# Changing a minibinder against an actinomycete transcriptional repressor

An arginine projects from one of the target's helices, beside a tyrosine, offering both a positive charge and a long stem to pack against. Around it lie small polar residues, further arginines and a few acidic side chains. The target is a transcriptional repressor from Actinomycetes, possibly just one domain of it, and the binder is a 65-residue miniprotein.

Target sequence: MDDELAARLRESGYRLTPQRQLILRAVETLGHATPDEVLEHVRAQASAVNASTVYRTLEVLEELGLVRHAHLSDRAPTYHSTAEPEHFHLVCRSCHRVRSVEPEAAAALVATLRAEHGFEPDLGHLAIFGRCLACEPPA

Starting binder: QRISKEKLQAFYREVMREFGEDNDEDFDEDEFRRMSMRRLINSMLFVAQRKGREDELRERLRRLL

A model of the two together, with the target as the first chain:
């Protein structure tokens, strides 16, 4: 990983730094993380990283194809590693939890869209907003 | 676009100093010069949002741009 990161950064004219390594590892460890969650994680490891450094690094990592963002809330994008298998998200409007779901769960929908609408859905950008069955509807 | 990139870059440095973000060991002049104007603006807005000053910064940007 570190050798691949260094090579990918260097090829695009970016420098490998300890903070950039920590930021990528934070995304990998957290699974799905906003820039604020990444910052908190990295700072908990006794790093005095600036918020702007986290933001710029996430953009660099996304440019290099090592992370991607998804809009899982109205406020901040959530980043995840591209090394993970493709998945889509369920977002509860009551408790705000996010679940990652394997593409097979949408297989019937994909088949219908392809057969009846001539459409190939991009599940990596799919978020389905709803409610956990255990949650009460919002007031 | 009405403002030069150089003027926006100078504004960026002022904003980051104001928000205590200018002591950055990872800052690289060549990478900074390559940042698009969109990335410069979005980076400043992220930092401002964390400081509770996003609306103030958006107004300053509107007057500058």
């Amino acid at each position: 990983m570190d050798d691949e990161l260094a090579a990918r950064l260097r090829e695009s004219g970016y420098r490998l730094t300890p903070q950039r390594q920590l930021i990528l590892r934070a995304v990998e460890t957290l699974g799905h993380a906003t820039p604020d969650e990444v910052l908190e994680h990295v700072r908990a490891q006794a790093s005095a990283v600036n918020a702007s450094t986290v933001y710029r690094t996430l953009e660099v990592l996304e440019e290099l194809g090592l992370v991607r963002h998804a809009h899982l809330s109205d406020r901040a994008p959530t980043y995840h590693s591209t090394a993970e298998p493709e998945h889509f998200h369920l977002v509860c409007r009551s408790c705000h939890r996010v679940r990652s779901v394997e593409p097979e769960a949408a297989a019937a929908l994909v088949a219908t869209l392809r057969a009846e609408h001539g459409f190939e859905p991009d599940l990596g950008h799919l978020a389905i907003f709803g409610r956990c069955l255990a949650c009460e509807p919002p007031a | 676009q009405r403002i030069s990139k150089e003027k926006l870059q100078a504004f960026y440095r002022e904003v980051m100093r104001e928000f205590g973000e200018d002591n950055d060991e990872d800052f690289d002049e060549d990478e900074f010069r390559r940042m698009s104007m969109r990335r410069l603006i979005n980076s400043m807005l992220f930092v401002a949002q964390r400081k509770g000053r996003e609306d103030e910064l958006r107004e300053r940007l509107r007057r500058l741009l």

All structures and binding effects described here were computed, and none was measured.

At the start, an acidic binder loop ran along the target's Arg15, Thr17, Asn50 and Thr53. The binder's second helix met Tyr14 and Arg20, while its third lay across Asp36, Tyr55 and Glu59, near the central Arg56. Each mutant was compared with the parent sequence, meaning the best design up to that point. All changes were to the binder.

## E21V + D28Q

E21V + D28Q came out behind in the prediction. In the binder's loop, Glu21 had hydrogen-bonded to the target's Ser52 and the backbone of Ala51 and Ser52, while Asp28 formed a salt bridge with Arg15. Valine's side chain cannot hydrogen-bond and glutamine has no charge, so either loss could explain why the mutant had no reliable docked position.

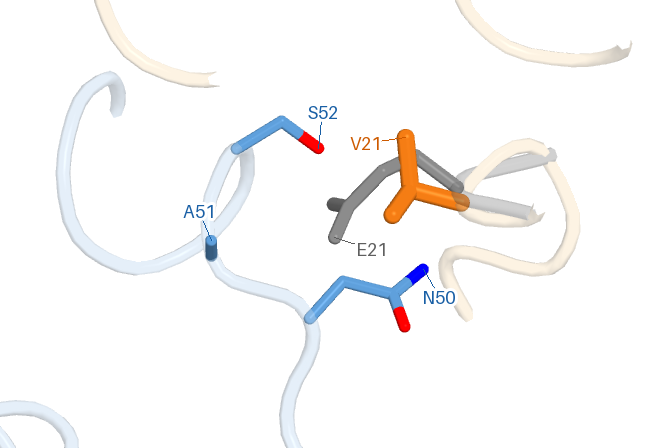
E21V laid onto the parent's pose near Asn50, Ala51 and Ser52, with the old side chain gray, the new one orange and target residues blue. In every panel, a dashed line is a polar contact in that particular model; the discussion ignores those that don't recur across predictions.

## E21K + R50Y

E21K + R50Y was far less likely to bind, by the model. Lysine put a positive charge where Glu21 had accepted hydrogen bonds, and tyrosine removed the third-helix salt bridge between Arg50 and the target's Asp36. The complex was too uncertain to show new contacts.

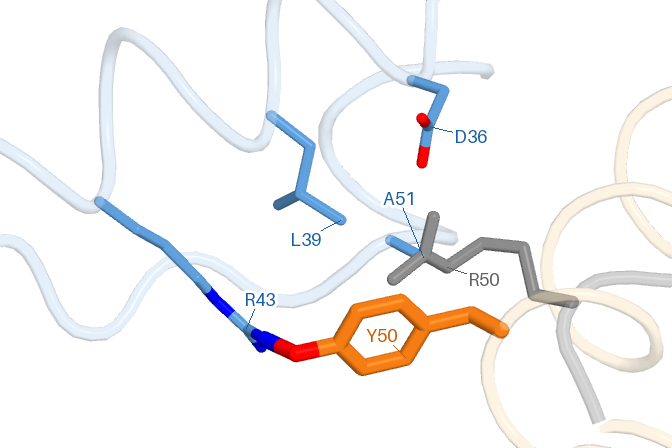
R50Y with target residues Asp36, Leu39, Arg43 and Ala51.

## N23Y + S43N

N23Y + S43N was predicted to be harmless, though no improvement. The binder's Asn43, in the third helix, kept serine's contact with the target's Tyr55 and added a hydrogen bond to the Ser52 backbone. In the loop, Tyr23 lost a backbone hydrogen bond to the target's Asn50, and elsewhere the salt bridge to Glu63 disappeared. Gains and losses may have cancelled.

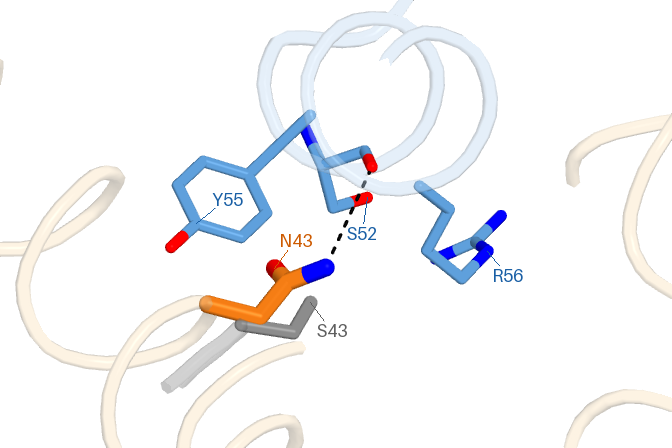
S43N with target residues Ser52, Tyr55 and Arg56.

## E25P + S43V

E25P + S43V came out ahead in the prediction and became the parent sequence. Where the binder's Ser43 had touched only Tyr55, valine rested against the target's Ser52, Tyr55 and Arg56. Pro25 merely grazed Arg15 and Gln19, but may have stiffened a loop position that had made no lasting contact. Better packing, a steadier loop or both could account for the gain.

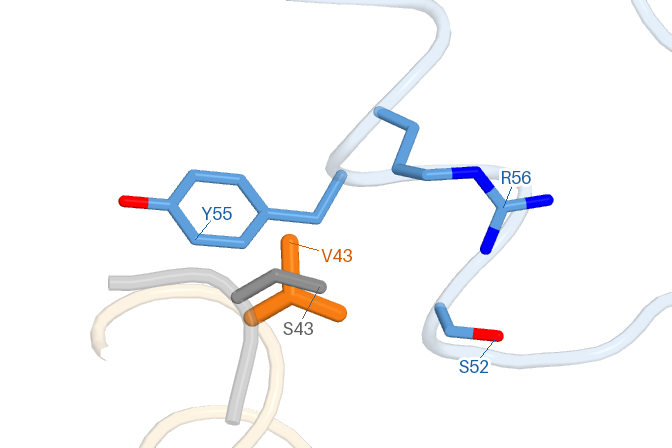
S43V with target residues Ser52, Tyr55 and Arg56.

## D26P + D28S

D26P + D28S was predicted to be very harmful, and the model could not place it with confidence. The binder's Asp26 had hydrogen-bonded to the target's Thr17, Gln19 and, through its backbone, Arg15. Proline lacks both a polar side chain and a backbone NH, while serine cannot reproduce Asp28's salt bridge to Arg15.

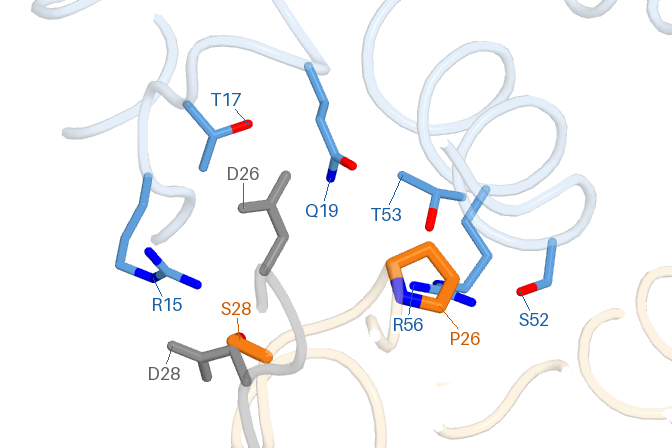
D26P + D28S laid onto the parent's pose near target residues Arg15, Thr17, Gln19 and Arg56.

## D24G + R50Q

D24G + R50Q came out about level in the prediction and was not kept. Glycine gave up the binder loop's Asp24 contacts with the target's Thr53 and Arg56, but Asp26 picked up both, which may have cushioned the loss. The binder's Gln50 exchanged a salt bridge to Asp36 for a hydrogen bond and stayed against Leu39.

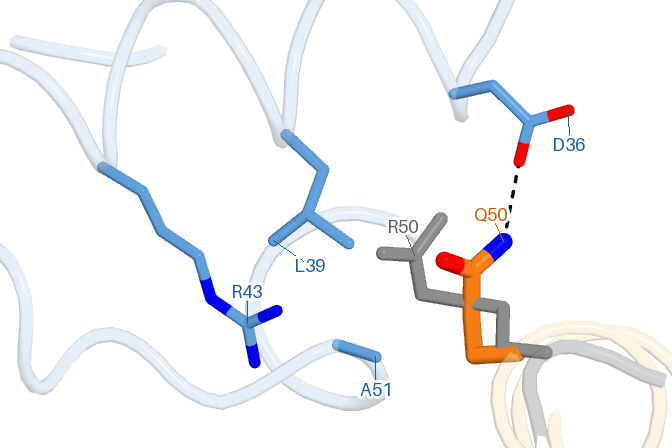
R50Q with target residues Asp36, Leu39, Arg43 and Ala51.

## L8M + R33E + R50Q

L8M + R33E + R50Q was more likely to bind, by the model, and became the parent sequence. The binder's Gln50 again hydrogen-bonded to the target's Asp36, without placing a positive charge near the target's Arg43 as arginine had. Positions 8 and 33, in the first and second helices, had no steady target contact before or after. Reduced repulsion is plausible, but the share of each change is unknown.

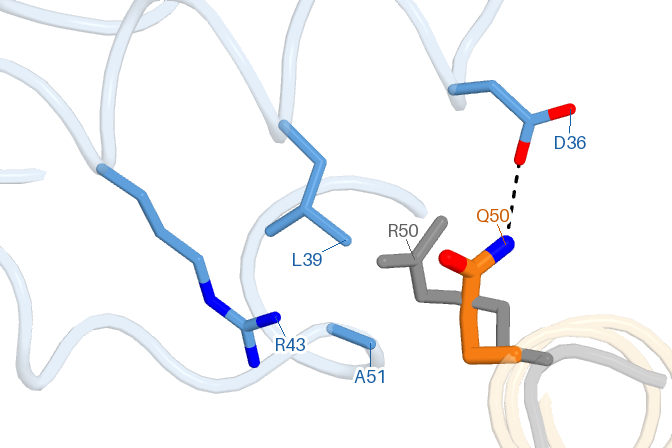
R50Q in this mutant, with target residues Asp36, Leu39, Arg43 and Ala51.

## Y12R + F46M

Y12R + F46M fell far behind in the prediction. The ring of the binder's Phe46, in the third helix, had covered the target's Pro35, Asp36, Ala51 and Tyr55. Methionine retained only Pro35 and Tyr55, suggesting that a slender chain fills this patch poorly. Arg12 lost Tyr12's faint first-helix contact, and Glu21 also slipped from the target's Asn50 and Ala51.

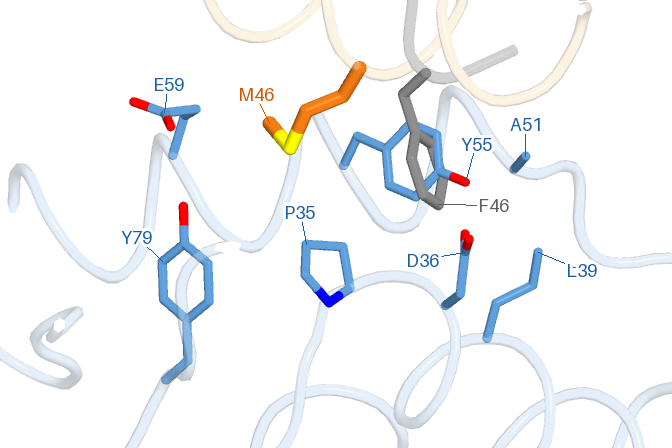
F46M with target residues including Pro35, Asp36, Ala51 and Tyr55.

## E21M + D26H + E31Y

E21M + D26H + E31Y was much less likely to bind, by the model, and yielded no trustworthy complex. Three binder carboxylates vanished together: Glu21 at the target's Ser52, Asp26 at Thr17 and Gln19, and the second helix's Glu31, which had paired with Arg20 and leaned on Tyr14. None of the replacements offered a negative charge to this arginine-rich surface.

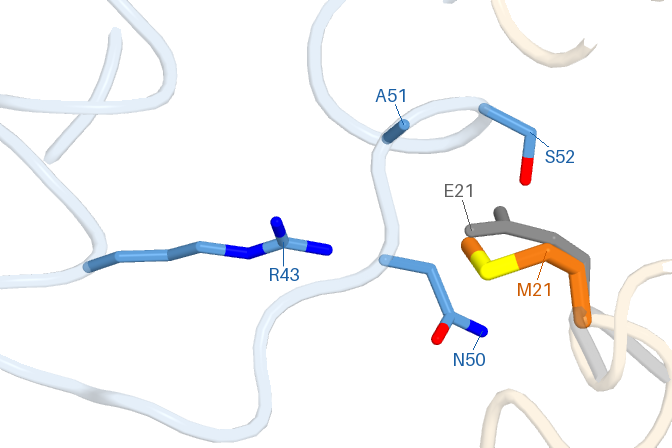
E21M laid onto the parent's pose near target residues Arg43, Asn50, Ala51 and Ser52.

## Y12A + D26G + E31K

Y12A + D26G + E31K was predicted to be strongly harmful. The binder's Tyr12 had only brushed the target, so the likelier causes were glycine's loss of Asp26's side-chain hydrogen bonds and a lysine placed where Glu31 had met the target's Arg20. With the docking uncertain, this remains an inference.

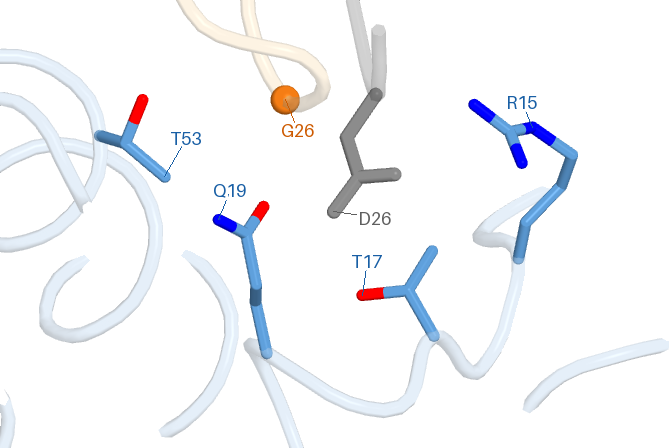
D26G with target residues Arg15, Thr17, Gln19 and Thr53.

## E21L + E31Q

E21L + E31Q came out far behind in the prediction, with no dependable binding position. Glutamine preserved the shape of the binder's Glu31 but not its charge opposite the target's Arg20. Leucine could not supply Glu21's hydrogen bonds around Ser52, so this mutant did not reveal whether Gln31 alone would be tolerated.

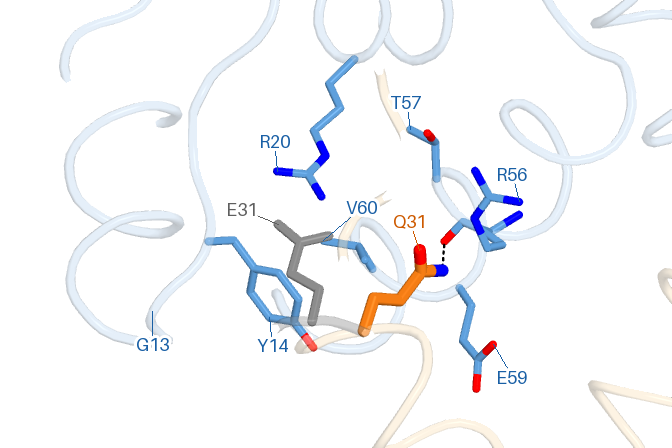
E31Q with target residues including Gly13, Tyr14 and Arg20.

## M16E + D24S

M16E + D24S was predicted to be harmful. The binder's Met16, in the first helix, had hardly touched the target, whereas Glu16 formed a salt bridge with Arg56. Ser24 kept the hydrogen bond to Thr53 but lost its own link to Arg56, and the binder's Asp26 left Thr17 for Thr53 and Arg56. The new salt bridges apparently did not repay this rearrangement.

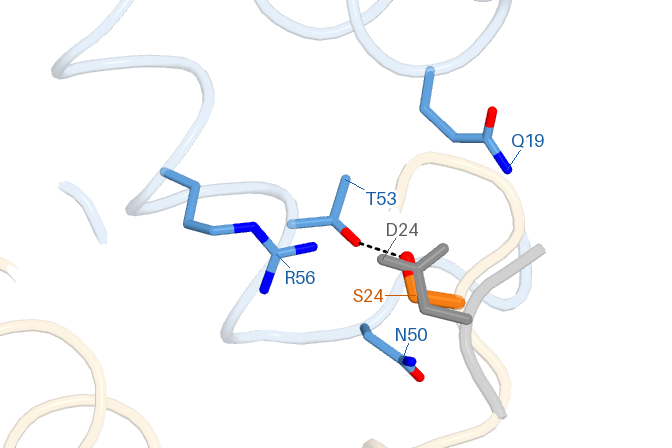
D24S with target residues Gln19, Asn50, Thr53 and Arg56.

## R34Q + V43F

R34Q + V43F was far less likely to bind, by the model, which found no convincing fit. The binder's Arg34 had reached from the second helix to the target's Gly13 backbone, perhaps too far for glutamine. Phenylalanine may also have been too bulky for the space Val43 occupied against the target's Ser52 and Arg56.

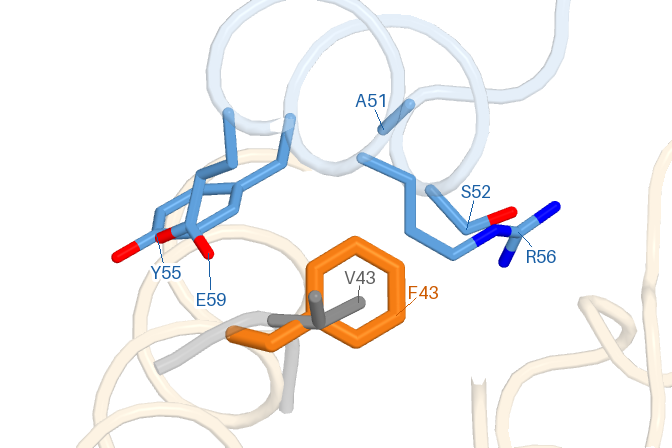
V43F with target residues including Ser52, Tyr55 and Arg56.

## D26Q + F46I

D26Q + F46I trailed far behind in the prediction. The binder's Gln26 rested on the target's Gln19 and Thr53 but made none of aspartate's hydrogen bonds. Ile46, like methionine earlier, held Pro35 and Tyr55 while losing Asp36 and Ala51, and Glu21's bond to the Ser52 side chain broke too. Keeping a residue polar or hydrophobic seemed insufficient without the matching shape.

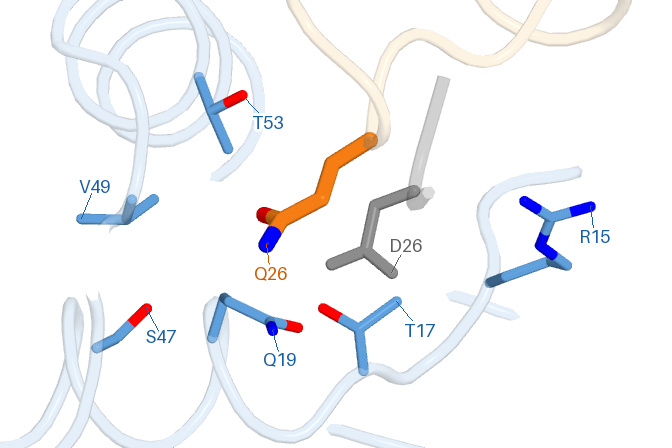
D26Q with target residues including Arg15, Thr17, Gln19 and Thr53.

## N23F + F27M + R39L

N23F + F27M + R39L was predicted to be highly harmful. In the third helix, the binder's Leu39 traded salt bridges with the target's Glu59 and Glu63 for packing on Tyr55 and Glu59. In the loop, Phe23 made no lasting contact, and Met27 lay against Arg56, whereas Phe27 had grazed Arg15. The binder's Asp28 lost Arg15 and Arg34 lost Gly13, so a displaced loop may have mattered more than position 39.

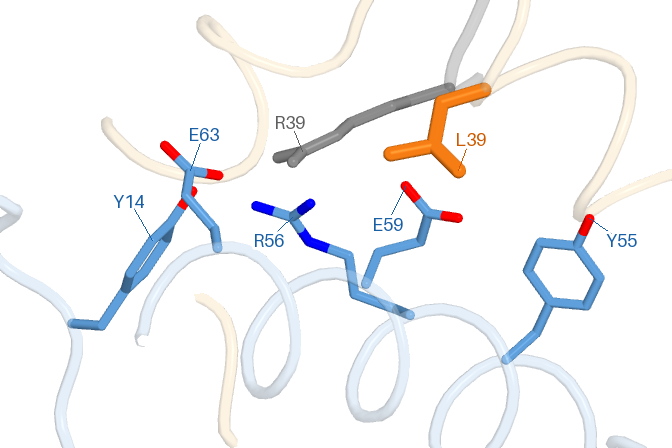
R39L with target residues including Tyr55, Arg56, Glu59 and Glu63.

## R39E + Q49K

R39E + Q49K was predicted to be helpful and became the parent sequence. The binder's Glu39 gave up arginine's salt bridges to the target's Glu59 and Glu63 and paired with Arg56, which Asp24 released. Further along the third helix, Lys49 formed a salt bridge with Asp36, which Gln49 had scarcely reached. The new pairings may together have outweighed the repulsion between Glu39 and the nearby target glutamates.

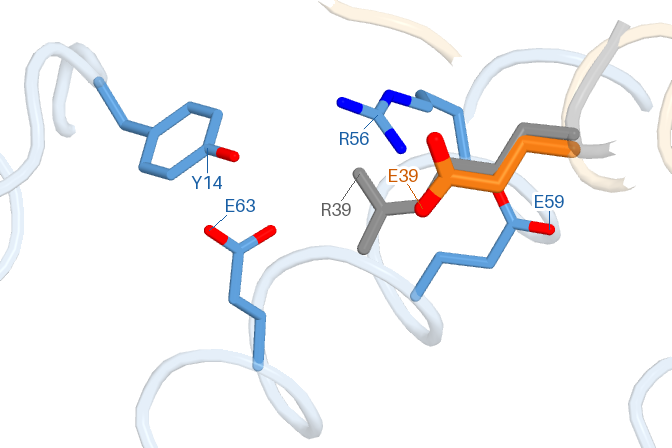
R39E with target residues Tyr14, Arg56, Glu59 and Glu63.

## Q9E + D28T

Q9E + D28T came out far behind in the prediction, and its placement was unreliable. The binder's Gln9, in the first helix, had no steady target contact, whereas Asp28 had paired with the target's Arg15. Losing that charge is the simpler explanation, consistent with the Gln28 and Ser28 mutants, although an indirect effect of Glu9 cannot be excluded.

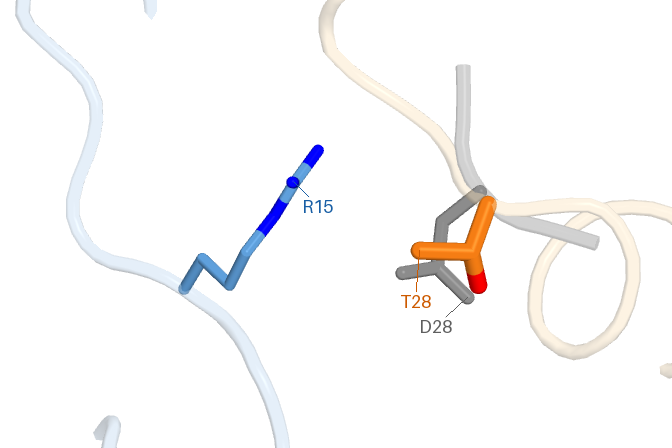
D28T with the target's Arg15.

## The resulting design

The best design carried L8M + E25P + R33E + R39E + S43V + Q49K + R50Q. It came out far ahead of the starting binder in the prediction, with a confidently modelled interface.

Final binder: QRISKEKMQAFYREVMREFGEDNDPDFDEDEFERMSMRELINVMLFVAKQKGREDELRERLRRLL

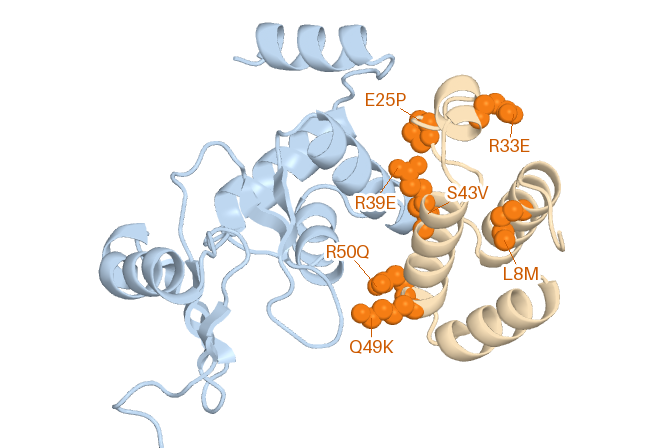
The final complex, with the target pale blue, the binder pale orange and side chains that differ from the start as orange spheres.

## What this target wants from a binder

The predictions favor acidic side chains in the binder's loop and second helix: Glu21 at the target's Ala51 and Ser52, Asp26 at Thr17 and Gln19, Asp28 at Arg15, and Glu31 at Arg20. Every mutant that replaced one of these fell behind, although each carried other changes too. Positions 23 and 24 appeared more forgiving.

On the binder's third helix, the model favors aromatic Phe46 over the target's Pro35, Ala51 and Tyr55, and a compact residue such as Val43 against Ser52. It also favors Glu39 facing Arg56, with Lys49 and neutral Gln50 sharing Asp36, though these were only tested in combination.

The predictions argue against neutralizing or reversing the charge of those four acidic anchors, replacing the ring at binder position 46 with an aliphatic chain, and probably adding bulk at position 43. New contacts are not expected to help much if making them pulls the loop away from the target's Arg15 and Thr17.